# Design review: a minibinder for a Tetragenococcus YdhG-like protein

The starting design is a 94-residue minibinder that lays two helices against its target, a YdhG-like domain-containing protein from Tetragenococcus. All structures and binding effects here are computed, and would need experiments to confirm them.

Target sequence: MQDLKEYIATIENDANKEKFSELIRTIQTEFPQLQLIFKWNQPIFSYKGTFIISFNKTKKHIAVSPEVAGMKKFFKKIEDCGYEQRKSTFTIKWEEPVNYSLLYEIIRFNLDEKKDYPTFWRKAKG

Starting design: PSLSKQRIIKRAQRSIRKLDRRGTRVNKRANRKYARIEAYFDRKAAKNKGKLTAKGKRDAKKAVDAAEDVYLKQMHVVGGLIYYNEQLIARARQ

Predicted structure:
């Protein structure tokens, strides 16, 4: 996936570049049923045509997007990790460790809730 | 597939390409907005010994949440329409 390689190449700091690459590889390995796509200048993991989780980056952090329902379900666990939260994303600063156990729980939750989901997104309320 | 089904596929593919470009613009625009918000509150923190006040933290969160709400609404339209067109293609190819 050349677009993803180019996206990762825009990360100037080598340690951050490796952290982001490792994040993507680790999720692909743990969840081989997910389809990794690159759209809208970001990596997105989908399952049978529905959105599961996406990752973006800034100079300061990785932004994780699990849909609003994922944010609500995992609010306390995300807070306990020390991650800053927004309405529809939480952020992992480059200097902070990635809590893979949390990410796996979020992905499993979305996979389970969206098992036979007919559309790409949950409805606007969720 | 029939000629009418081939036209459906080509039209849907063009729509997806346009929607992908739209989604990229939406994402890039949102990222620029986040960067401006972050820079603004970084300057306020610098004027206050490197820390935001409690009000400053609430204001920063409100600003980011508002920008995210705009992004979410715009990207929901893009992603939904891409999915719809992908379903048209899949159906036409059966």

Both helices meet the target's loop residue W40, which lies against binder T24, M75, V78 and I82. Along helix 1, binder D20, E38 and D42 form salt bridges with target K39, R86 and K60, respectively. On helix 2, binder E68 hydrogen-bonds into the target loop spanning R86 to T89, while binder M75, H76 and Y83 meet the target loop spanning P118 to W121.

## K to F at position 61

Binder K61, on helix 2, only grazes target Q85. After the mutation to F, the binder is predicted to bind more loosely, so the starting design remains the parent.

The ring makes just glancing contact with target Q85 and R86. Elsewhere, binder D20 loses its bonds to target K39 and W40, and binder D65 loses its hydrogen bond to the target K87 backbone. The mutation probably leaves a hydrophobic group exposed with little packing in return.

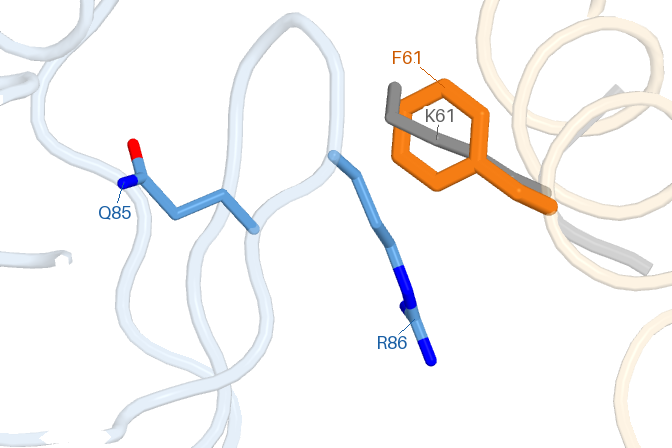
K to F at position 61 beside target Q85 and R86, with the old side chain gray, the new one orange and target residues blue. The close-ups each come from a single predicted structure, whose polar contacts are dashed; some don't hold up in repeat predictions, and the text doesn't count them.

## Y to H at position 83

Binder Y83, on helix 2, rests against target P118 and T119 and hydrogen-bonds to the P118 backbone. For this binder, the mutation to H is predicted to be binding-neutral, and the parent is kept.

Histidine preserves the hydrogen bond and the contact with target T119, giving up the packing on P118. A smaller ring that can still donate a hydrogen bond appears sufficient.

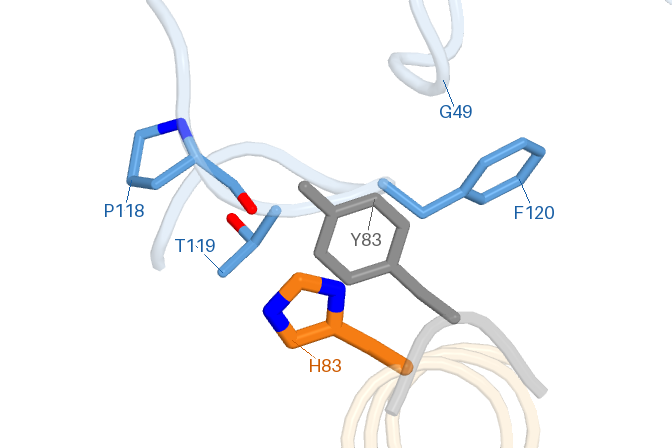
Y to H at position 83, with target G49, P118, T119 and F120.

## E to I at position 68

Binder E68, on helix 2, lies against target R86 and T89 and hydrogen-bonds to the backbone of K87 and S88 and the side chains of S88 and T89. Predicted affinity after the mutation to I is greatly reduced, and E68 stays.

Isoleucine retains only the contact with target R86. A carboxylate can accept hydrogen bonds from a loop's amides and hydroxyls, whereas a hydrocarbon cannot, which probably explains the size of the loss.

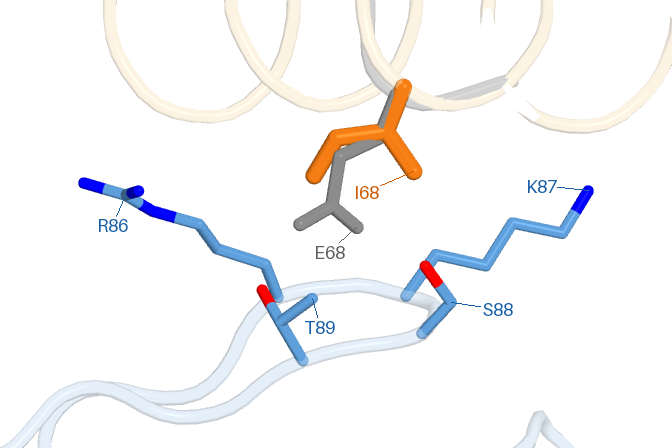
E to I at position 68, with target R86, K87, S88 and T89.

## T to N at position 24

Binder T24, on helix 1, sits against target W40. With N here, the binder is expected to grip the target about the same, so the mutation is not carried forward.

Asparagine only brushes target W40 and N41. Nearby, binder N27 settles against target W40 and loses its hydrogen bond to target N56. The new packing may offset what is lost, or the threonine may contribute little.

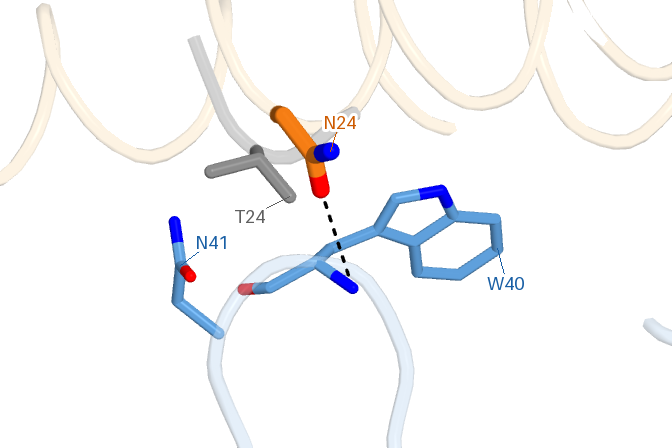
T to N at position 24, with target W40 and N41.

## N to M at position 31

Binder N31, on helix 1, scarcely reaches N56 on a target strand. After the mutation to M, the binder is predicted to bind tighter, and this mutant becomes the parent.

Methionine packs against target N56, and binder N27 gains contact with target W40. The longer, flexible side chain seems to fill space that asparagine left open. Even a polar target residue can offer a useful surface for packing.

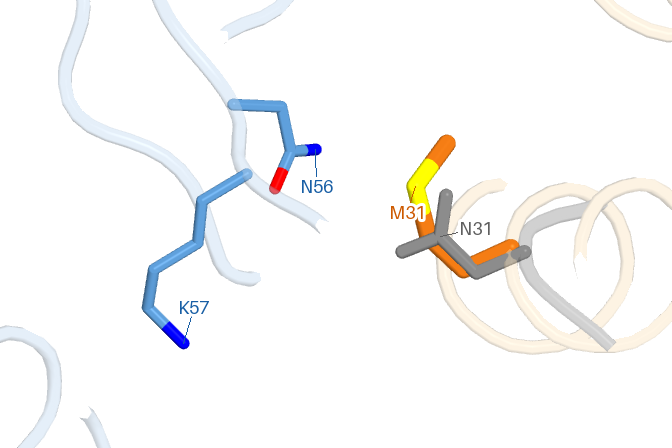
N to M at position 31, with target N56 and K57.

## L to R at position 72

Binder L72, on helix 2, leans on target S88. For this binder, the mutation to R is predicted to help binding, and it joins M31 in the parent.

The contacts do not explain this result. Arginine sits near target K87, another positive charge, and binder D69 loses its salt bridge to that lysine. Binder N27 also loses hydrogen bonds to target Q42 and the W40 backbone.

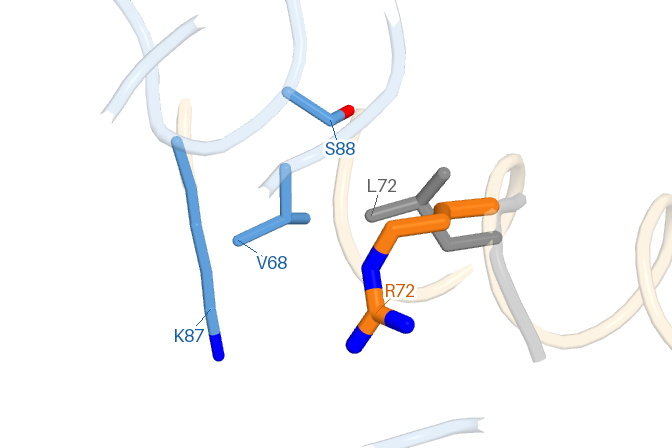
L to R at position 72, with target V68, K87 and S88.

## H to E at position 76

Binder H76, on helix 2, lies against target W121. Computed affinity after the mutation to E is reduced, so the parent keeps H76.

Glutamate makes only marginal contact with the tryptophan. A carboxylate prefers water or polar partners, and is probably a poor substitute for a ring beside this aromatic surface.

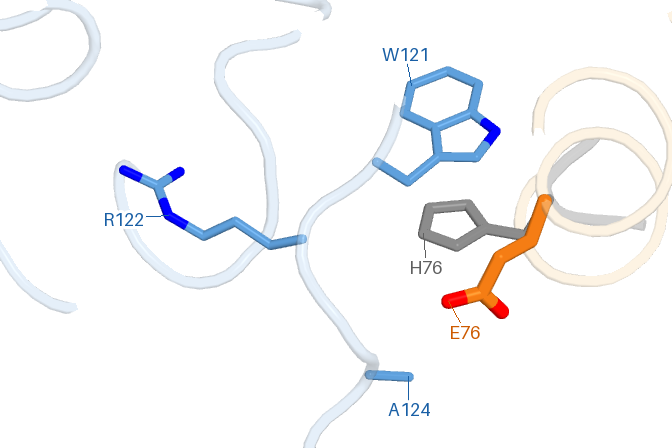
H to E at position 76, with target W121, R122 and A124.

## N to M at position 27

In the parent, N27 on binder helix 1 contacts target W40 and hydrogen-bonds to target N41 and N56. With M here, the binder is predicted to grip the target worse, and the mutant is set aside.

Methionine keeps the contact with target W40 but forms none of those hydrogen bonds. Packing also lapses between binder T24 and target W40, and between binder E68 and target S88. The same substitution that suited position 31, a helical turn away, seems here to remove useful polar contacts.

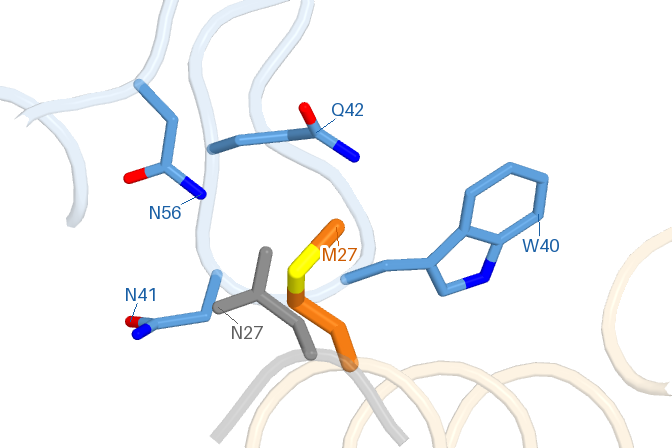
N to M at position 27, with target W40, N41, Q42 and N56.

## M to Y at position 75

Binder M75, on helix 2, touches both target W40 and W121. After the mutation to Y, the binder is expected to bind as before, and M75 is retained.

Tyrosine reaches both tryptophans, and its backbone hydrogen-bonds to target W121. Binder D69 regains its salt bridge to target K87, but binder T24 and M31 lose their packing and binder E68 loses its bond to the K87 backbone. The site appears to accept either large side chain, with gains and losses roughly cancelling.

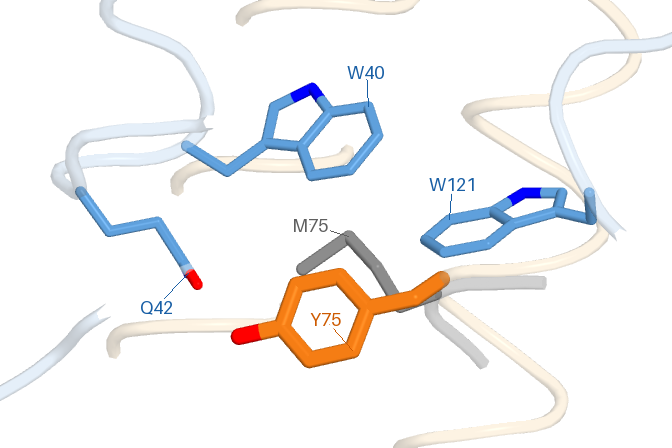
M to Y at position 75, with target W40, Q42 and W121.

## G to M at position 79

Binder G79, on helix 2, is in faint contact with target W40, F120 and W121. For this binder, the mutation to M is predicted to hinder binding severely, so glycine stays.

Methionine packs against all of these aromatics, but contacts shift elsewhere. Binder T24 leaves target W40, and binder N27 trades its hydrogen bond to target N56 for bonds to Q42 and the W40 backbone. Target K87 regains its salt bridge with binder D69 but loses its backbone bond to binder E68. Glycine may let the helix sit close, so that added bulk disturbs the fit even while making new contacts.

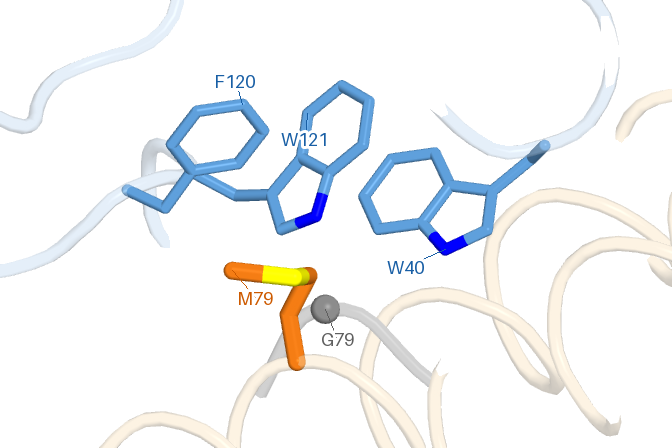
G to M at position 79, with target W40, F120 and W121.

## K to N at position 28

Binder K28, on helix 1, rests on target N41. Modelled affinity after the mutation to N is essentially unchanged, and the parent stands.

Asparagine replaces that packing with a hydrogen bond. Binder N27 gains bonds to target Q42 and the W40 backbone, binder E38 meets target K60, and binder E68 loses its packing on target T89. Either way of engaging target N41 seems to serve.

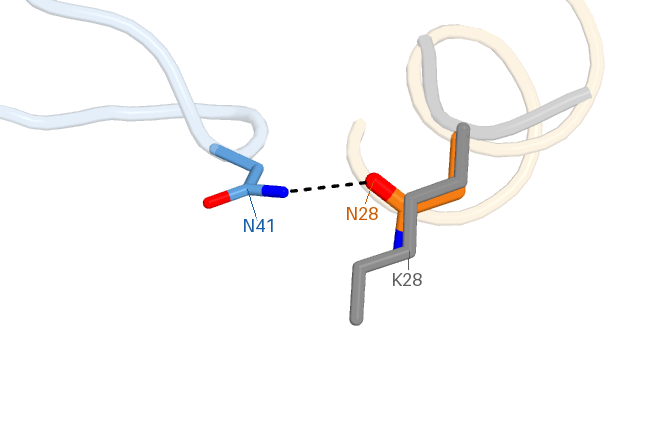
K to N at position 28, with target N41.

## H to K at position 76

This mutant replaces binder H76, whose ring lies on target W121, with lysine. With K here, the binder is predicted to grip the target worse, and H76 remains.

Lysine packs against target W121 and hydrogen-bonds to the target R122 backbone, while the binder backbone at positions 75 and 76 bonds to W121. These contacts alone would not suggest a loss. Taken with the glutamate mutant, the result suggests that a charge of either sign is costly here.

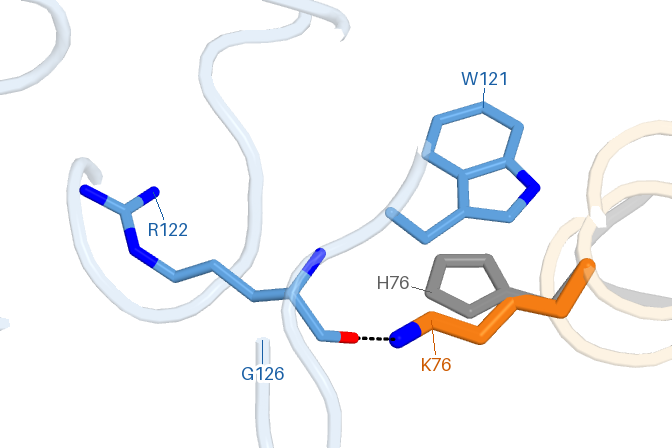
H to K at position 76, with target W121, R122 and G126.

## E to T at position 38

Binder E38, on helix 1, pairs with target R86 in the starting design, but in the parent it only skirts target T58, K60 and H61. After the mutation to T, the binder is expected to bind more loosely, so E38 is kept.

Threonine packs against target K60, and binder N27 gains hydrogen bonds to target Q42 and the W40 backbone. The cost may lie outside direct contacts: threonine removes a negative charge near basic target residues, and its branched side chain is less suited to a helix.

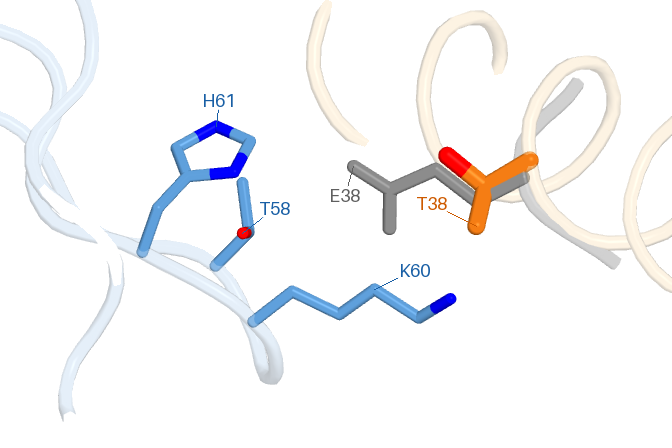
E to T at position 38, with target T58, K60 and H61.

## H to L at position 76

Here leucine takes the place of binder H76 against target W121. For this binder, the mutation is computed to be binding-neutral, and it is not adopted.

Leucine maintains the packing, and the backbone of binder M75 gains a hydrogen bond to target W121. Set beside the E and K mutants, this suggests that the position needs an uncharged side chain that covers the tryptophan, with or without a ring.

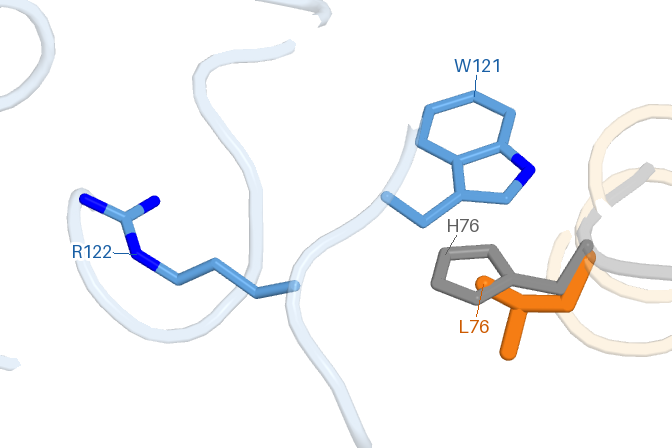
H to L at position 76, with target W121 and R122.

## D to N at position 20

Binder D20, on helix 1, forms a salt bridge with target K39 and a hydrogen bond with target W40. Predicted affinity after the mutation to N is improved, and this mutant becomes the parent, carrying M31 and R72 with it.

Asparagine keeps the hydrogen bond and gives up the salt bridge, while binder N27 regains its bond to the target W40 backbone. A neutral amide may be cheaper to shield from water beside the tryptophan, and surface salt bridges often contribute little.

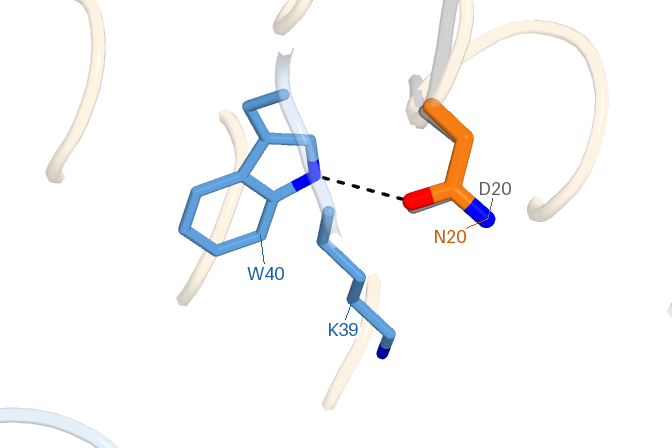
D to N at position 20, with target K39 and W40.

## E to G at position 38

Binder E38 still makes only light contact with target T58, K60 and H61. With G here, the binder is predicted to grip the target worse, and the parent is unchanged.

Glycine has no lasting contact with the target, and binder N27 loses its hold on target N41 and the W40 backbone. Like threonine, glycine removes the negative charge and favors a helix less than glutamate does, so either effect could account for both results.

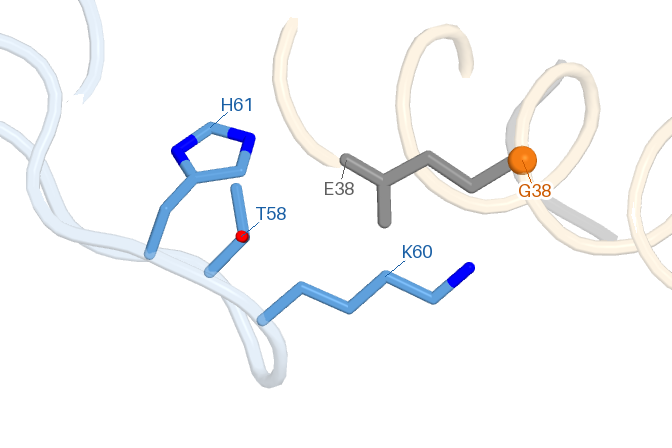
E to G at position 38, with target T58, K60 and H61.

## The final design and what the target wants

The best design combines N to M at position 31, L to R at position 72 and D to N at position 20. It is predicted to bind far better than the starting design, and its interface is modelled with confidence.

Final design: PSLSKQRIIKRAQRSIRKLNRRGTRVNKRAMRKYARIEAYFDRKAAKNKGKLTAKGKRDAKKAVDAAEDVYRKQMHVVGGLIYYNEQLIARARQ

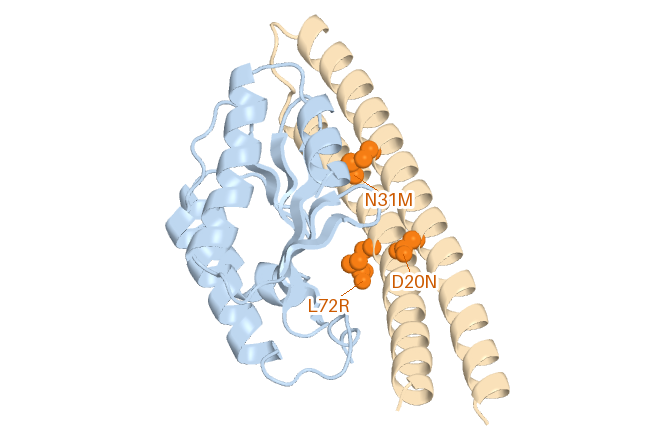
The whole final complex, with the target pale blue, the binder pale orange and the side chains that differ from the start as orange spheres.

The predictions favor a binder that covers target W40 and W121 and satisfies the polar groups of the target loop from R86 to T89. On binder helix 2, that means glutamate at 68 for the loop's hydrogen bonds, a large packing residue such as M or Y at 75, uncharged H or L at 76, and glycine at 79. Either Y or H at 83 supplies the hydrogen bond to target P118. Arginine is favored over leucine at 72, for reasons the contacts leave unclear.

On binder helix 1, the predictions favor neutral hydrogen-bonding amides at 20 and 27, methionine at 31 to reach target N56, and glutamate at 38 despite its slight contact. Positions 24 and 28 tolerate asparagine. The final model also places binder V78 and I82 on target W40, and pairs binder D42, V64, Y71 and E86 with target K60, R86, Q42 and K39, respectively, though no mutant tests these positions.

The largest predicted losses come from putting isoleucine in place of binder E68 and methionine in place of binder G79. The predictions also argue against charge at 76, phenylalanine at 61, methionine at 27, and threonine or glycine at 38.